Client: The target is the bacterial flagellar secretion chaperone FliS: MATDTRARQYNHTSVHTADRGKLLLMVYDVAIGSLLDAQKSMNDKDFQQKGQHMDRALRAIAELRKSLDMEKGQEIARSLERLYEFMMHRMTEANFNNQADHLDVVVNILQDLRETWGQVVQQHASESPEQTAVAAPRAGFLA

My starting design is an 85-residue minibinder: MSEEEKESIKEEIEALFETLKKLNDAFDSGEEASDDQAEKLAKVLKPFIRLLVKLADDDEELASILVEVLGFDPKKLFRYLAKIS

Co-folded model of the target and the binder:
Amino acid sequence: MATDTRARQYNHTSVHTADRGKLLLMVYDVAIGSLLDAQKSMNDKDFQQKGQHMDRALRAIAELRKSLDMEKGQEIARSLERLYEFMMHRMTEANFNNQADHLDVVVNILQDLRETWGQVVQQHASESPEQTAVAAPRAGFLA
Amino acid sequence: MSEEEKESIKEEIEALFETLKKLNDAFDSGEEASDDQAEKLAKVLKPFIRLLVKLADDDEELASILVEVLGFDPKKLFRYLAKIS
Repeated sequence: MATDTRARQYNHTSVHTADRGKLLLMVYDVAIGSLLDAQKSMNDKDFQQKGQHMDRALRAIAELRKSLDMEKGQEIARSLERLYEFMMHRMTEANFNNQADHLDVVVNILQDLRETWGQVVQQHASESPEQTAVAAPRAGFLA
Repeated sequence: MSEEEKESIKEEIEALFETLKKLNDAFDSGEEASDDQAEKLAKVLKPFIRLLVKLADDDEELASILVEVLGFDPKKLFRYLAKIS
């Protein structure tokens, strides 16, 4: 079943730190945005929308956990795995009990980690000799 | 960054690394992870990563190593993002 043989061809391009970081930040944004939407839906008692938002948030955090390279990341990867597992457990509990404020700790940890990764992306993105004006405002991953 | 600042950061990184290892080892020894332990882990991990990034700003080789040891597989993240788009 080689239906996408061309998709397997290497376009051998350097994967810069900023490119890897951008993908990570996008998944963090999905998780954070979905959690904030779930909190709002819990507070509005819109439990159908809450379930959809929680499912999306849980899937995003699960993908973050699955993306870890435990061999290369060693103790940092172990710590991140434990944090993602903590997040999913707290989210599951808050989801069953509709406790929007119990999600605050998860949102706060995710926002802190996103800010940290954003600093890495910002520093390596500035290596480019030229950036578009549109990119400059988005480099406002300021704390 | 001055050499004094770099040395101070390295000492802080070492102390934070030992704390992270102790927290991870406590989890691995079968001690039940609590919300308190997860919050402690997050509180140590954030400044540890920030200090590593700050030190890597002066050392391109360390910066390259940090990205690799942070261990994220961009192919998995790309596939996920493509699926939900």

How does it sit?

Consultant: All structures and outcomes here are computed predictions, untested by experiment. Binder helix 1 makes polar contacts with target E75, R78, S79 and R82, while helix 2 lies against target L80, L83, I109 and W117. Helix 3 and the following loop also reach target W117, and helix 4 covers target L23, V27 and V30. Each trial is compared with the baseline, the best design so far.

Client: What does V53A do in helix 2?

Consultant: It gives a better predicted binder and becomes the baseline. Valine rests against target V120, whereas alanine only grazes V120 and Q123. Binder R50 also loses its salt bridge to target E115, so the contacts don't explain the gain.

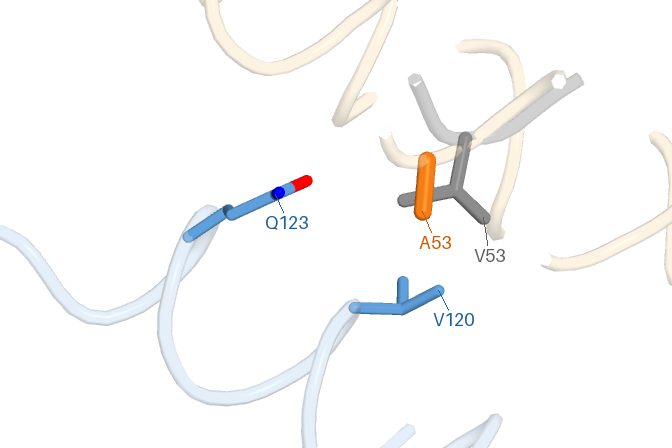
V53A beside target V120 and Q123, with the old side chain gray, the new one orange and target residues blue. Here and below, any dashes link polar atoms that lie close in one sampled model; the discussion ignores those that don't recur across predictions.

Client: What about N24G, L45K, E68D and F78A, one in each helix?

Consultant: Predicted affinity is far lower, with no reliable placement, so the baseline stays. There, binder N24 hydrogen-bonds to target E75 and S79, L45 touches target L80, E68 pairs with target R20 and K72, and F78 meets target L23. Burying lysine's charge could be costly, but no swap is isolated.

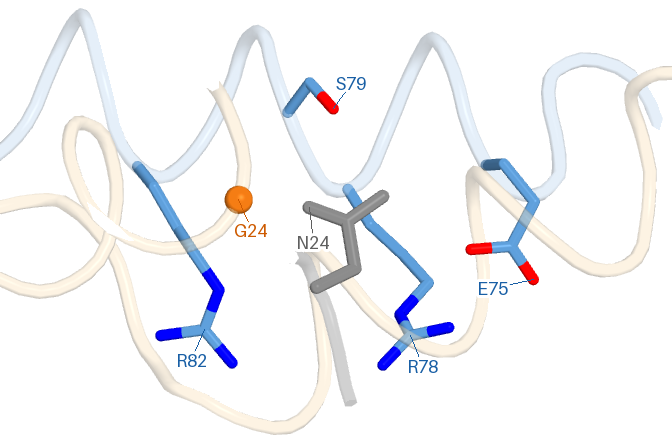
N24G laid onto the baseline pose, near target E75, R78, S79 and R82.

Client: And K21L in helix 1 with F72V in the loop?

Consultant: Computed binding goes down, and neither is kept. Leucine retains lysine's contact with target E75. Valine still touches target L24 but no longer reaches W117, and binder D25 and D28 lose their salt bridges to target R78. Either swap could be responsible.

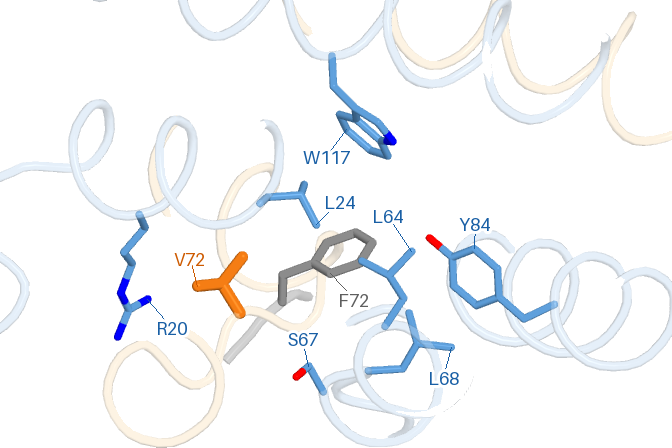
F72V among target L24, S67, L68 and W117.

Client: How about L66Y in helix 3 and K76L in helix 4?

Consultant: Predicted affinity is about the same, so the baseline holds. Tyrosine gives up a faint contact with target V120, while leucine settles against target K66, which lysine only brushes.

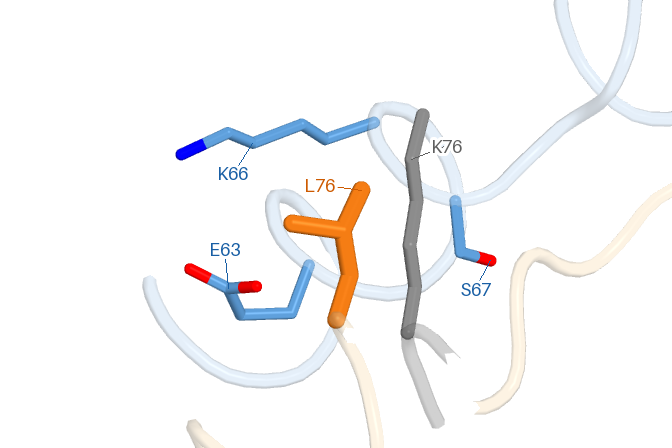
K76L beside target E63, K66 and S67.

Client: What happens with N24W, A38L, A53Q and Y80N?

Consultant: This is a far poorer predicted binder, without a dependable pose, and is dropped. Tryptophan cannot copy asparagine's hydrogen bonds to target E75 and S79. Both helix 2 alanines grow, beside target F86 and V120, and helix 4 loses the ring covering target V27 and A60. Crowding and lost packing are both plausible.

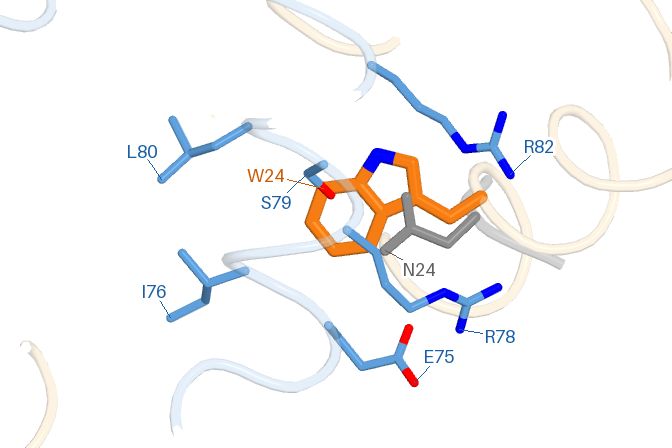
N24W laid onto the baseline pose, near target E75, S79 and R82.

Client: And L20G, K21A, L70A and K76R?

Consultant: The variant is far inferior by the score and is set aside. Helix 1 loses a contact with target S79 and most of one with E75. In helix 3, binder A70 keeps target W117 but misses I76. Arginine adds a salt bridge to target E63, apparently too little to offset the trimmed side chains.

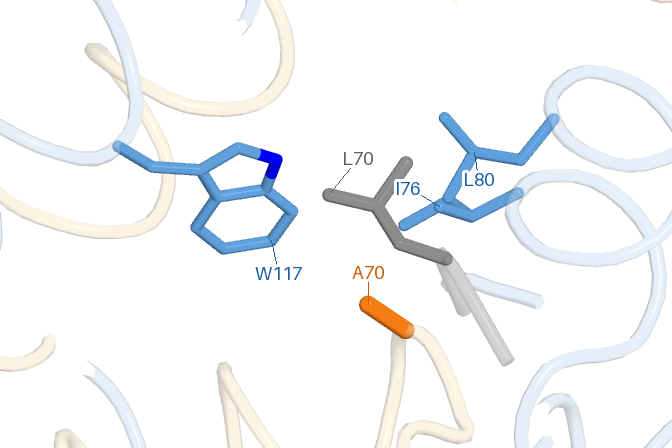
L70A beside target I76, L80 and W117.

Client: What do D25G in helix 1 and E68L in helix 3 do?

Consultant: Computed binding is essentially level, and the baseline stays. Binder positions 25, 28 and 68 lose salt bridges to target R78, R82, R20 and K72, while hydrogen bonds to target R82 and H89 appear. Those charge pairs may be replaceable, as exposed ones often are.

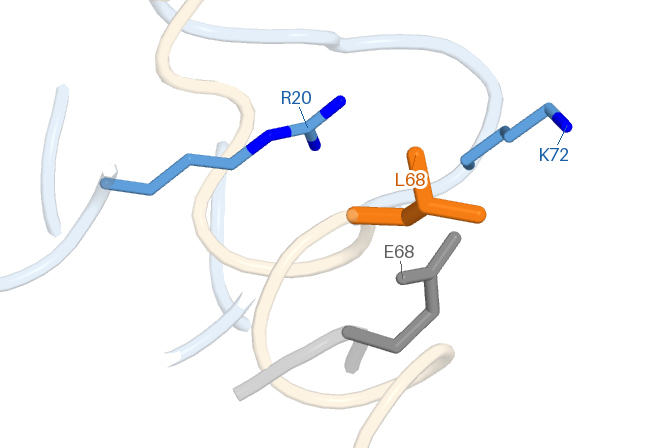
E68L beside target R20 and K72.

Client: How do L20A, F27N, E60Q and L81F fare?

Consultant: Predicted affinity is much lower, the placement is uncertain, and none is kept. In the baseline, binder L20 and F27 lean on target S79 and R82, E60 makes no lasting contact, and L81 fits against target L23, M26 and V27. Reduced helix 1 packing or an oversized ring in helix 4 might be to blame.

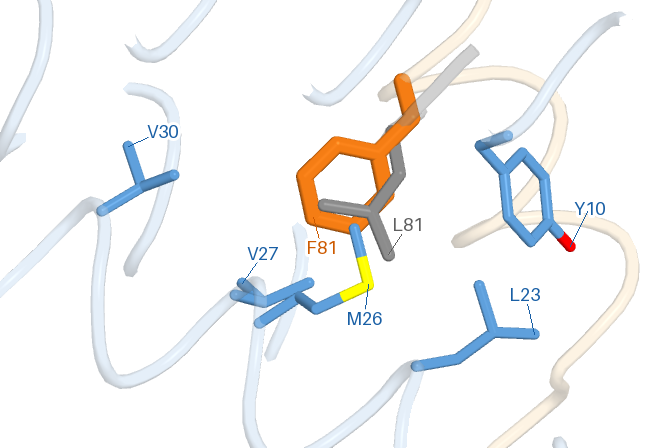
L81F among target L23, M26, V27 and V30.

Client: What about L45Q alone, in helix 2?

Consultant: Computed binding goes down sharply, with no trustworthy pose, so leucine stays. It lies against target S79 and L80, where a polar amide would probably shed water without finding good partners. That also fits the earlier trial containing L45K.

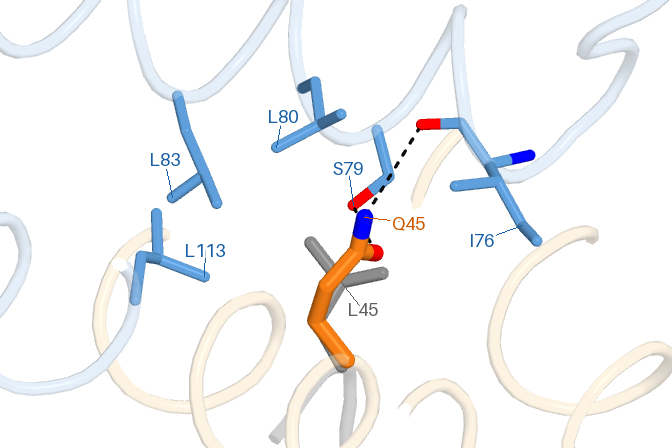
L45Q among target I76, S79, L80 and L83.

Client: And L70F with F72P, where helix 3 meets the loop?

Consultant: The pair makes a poorer predicted binder and is discarded. Binder F70 holds target W117 but loses I76. Proline leaves target L24 and W117, merely skimming D69 and K72, and its rigid backbone may also distort the loop.

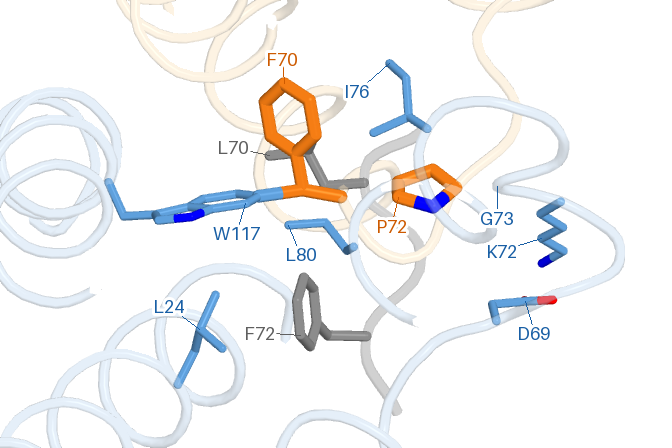
L70F and F72P near target L24, D69, K72, I76 and W117.

Client: What comes of L20Q, K46R, A53T and F72W?

Consultant: They are far inferior by the score, yield no settled pose and are dropped. Arginine could in principle preserve lysine's salt bridge to target D112. Glutamine adds polarity near target S79, and threonine and tryptophan add bulk near target V120 and W117, but their effects can't be separated.

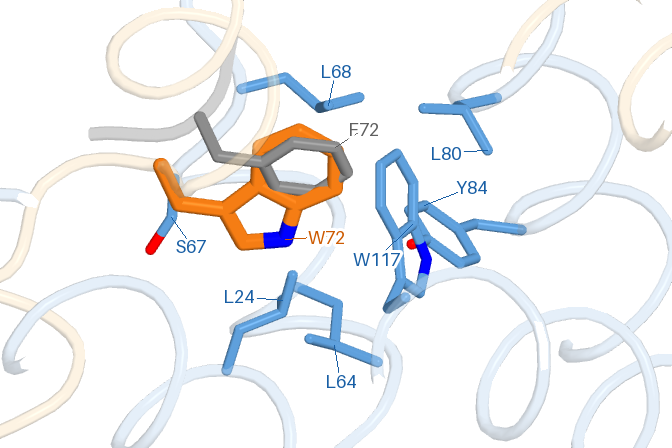
F72W among target L24, L64, L68 and W117.

Client: How about N24D alone, in helix 1?

Consultant: Predicted affinity is lower, so asparagine remains. Aspartate gains a salt bridge to target R82 but loses the hydrogen bonds to target E75 and S79, and puts negative charge beside E75. Binder D25 and D28 also release target R78. This spot seems to prefer a neutral hydrogen-bond donor.

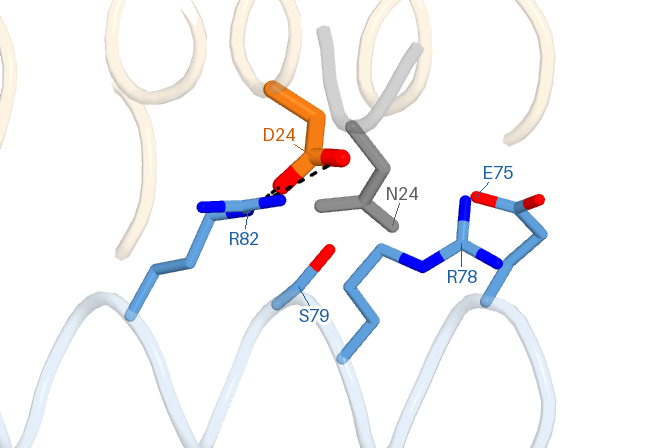
N24D beside target E75, R78, S79 and R82.

Client: What about V67I, G71A, K76R and F78R, from helix 3 through helix 4?

Consultant: Computed binding goes up greatly, and all four enter the baseline. Isoleucine keeps valine's contact with target R20 and adds V120, V121 and H124. Where glycine makes only glancing contacts, alanine nestles against target R20 and L24, its backbone hydrogen-bonding to R20, although binder F72 leaves target L24.

Binder R76 forms a salt bridge with target E63, despite the like charge of target K66 nearby. Binder R78 retains phenylalanine's contact with target L23 and hydrogen-bonds to the target backbone at V15, H16 and A18, a role suited to arginine's reach and multiple donors. No single swap can take the credit.

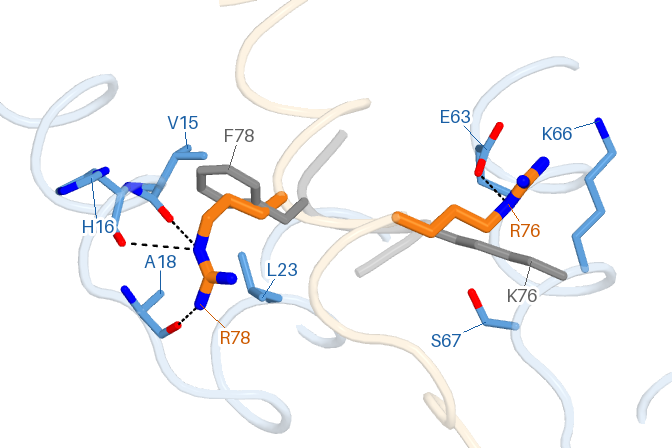
F78R and K76R near target V15, H16, A18, L23, E63 and K66.

Client: And K21A by itself, in helix 1?

Consultant: It is inferior by the score, so lysine stays. Both residues touch target E75, though lysine's charge may complement it better. Farther away, binder R78 loses its hydrogen bond to target H16, and binder E60 approaches the like-charged target E127.

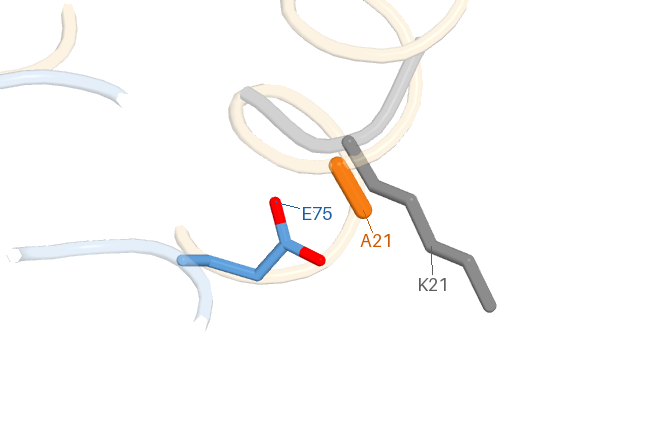
K21A beside target E75.

Client: What do L66T, F72I, Y80A and L81A do?

Consultant: They make a much poorer predicted binder and aren't carried forward. The pose shifts, with threonine meeting target H124. Isoleucine touches target L24 and W117 but lacks binder F72's backbone hydrogen bonds to target R20 and S67. In helix 4, the alanines keep only target E63 and L23, losing M26, V27 and A60. Stripping that hydrophobic cover plausibly contributes.

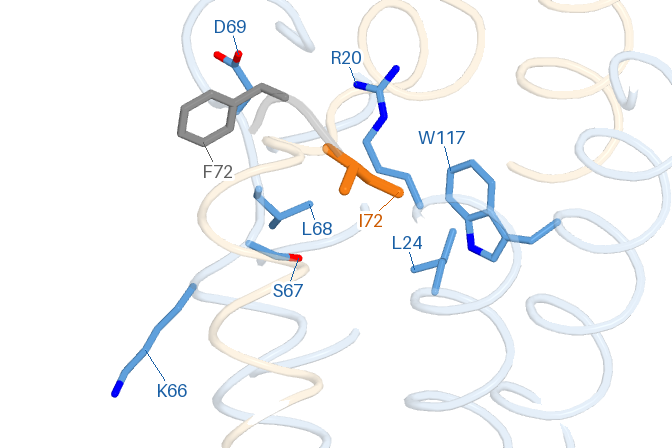
F72I among target R20, L24, S67 and W117.

Client: How about A42L in helix 2 with Y80F in helix 4?

Consultant: Predicted affinity is higher, and both join the baseline. Leucine touches target L83 and I109 as alanine does, perhaps filling the space better. Phenylalanine gives up tyrosine's hydrogen bond to the backbone of target A60, keeps its packing, and adds target V30 and R59. Either swap may supply the gain.

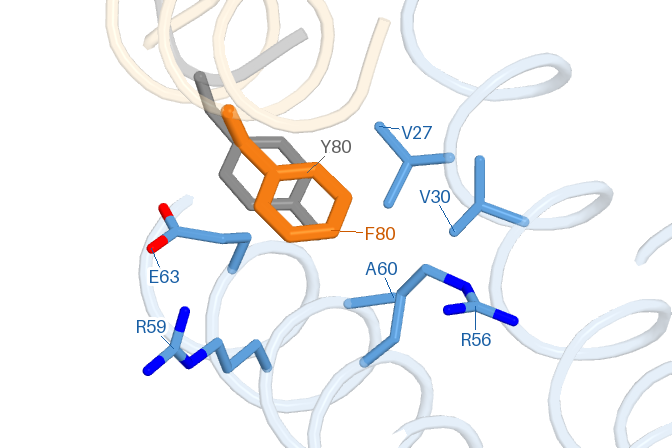
Y80F among target V27, V30, R59, A60 and E63.

Client: Which design is best overall?

Consultant: The one carrying A42L, V53A, V67I, G71A, K76R, F78R and Y80F. It is a far better predicted binder than the start, with a confidently modelled interface: MSEEEKESIKEEIEALFETLKKLNDAFDSGEEASDDQAEKLLKVLKPFIRLLAKLADDDEELASILIEVLAFDPKRLRRFLAKIS

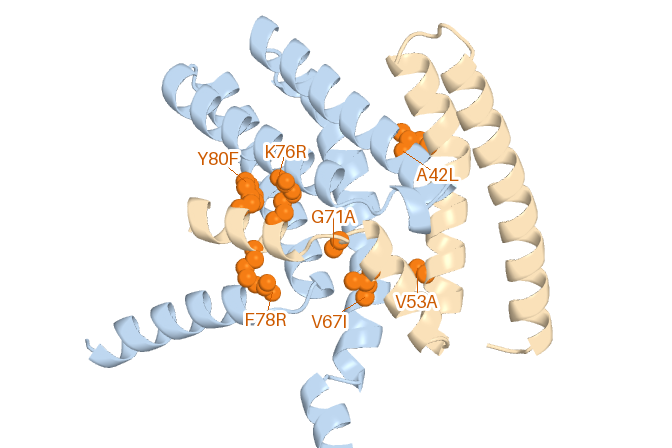
The final complex, with the target pale blue, the binder pale orange and side chains that differ from the start as orange spheres.

Client: So what does this target want from a binder?

Consultant: Single swaps give the clearest evidence. The predictions favor hydrophobic leucine at binder position 45, neutral asparagine at 24 bonding to target E75 and S79, lysine at 21, and small alanine at 53.

Grouped swaps suggest aliphatic side chains at binder positions 42, 67, 70 and 81, and phenylalanine at 80, against the target's hydrophobic patches. They also favor binder A71 and F72 in a loop that hydrogen-bonds through its backbone, and arginines at 76 and 78 reaching target E63 and the backbone around target H16. Salt bridges from binder positions 25 and 68 look dispensable.

The predictions argue against polarity at binder position 45, negative charge at 24 and, less certainly, replacing F72 or shrinking the side chains at 20, 70, 80 and 81.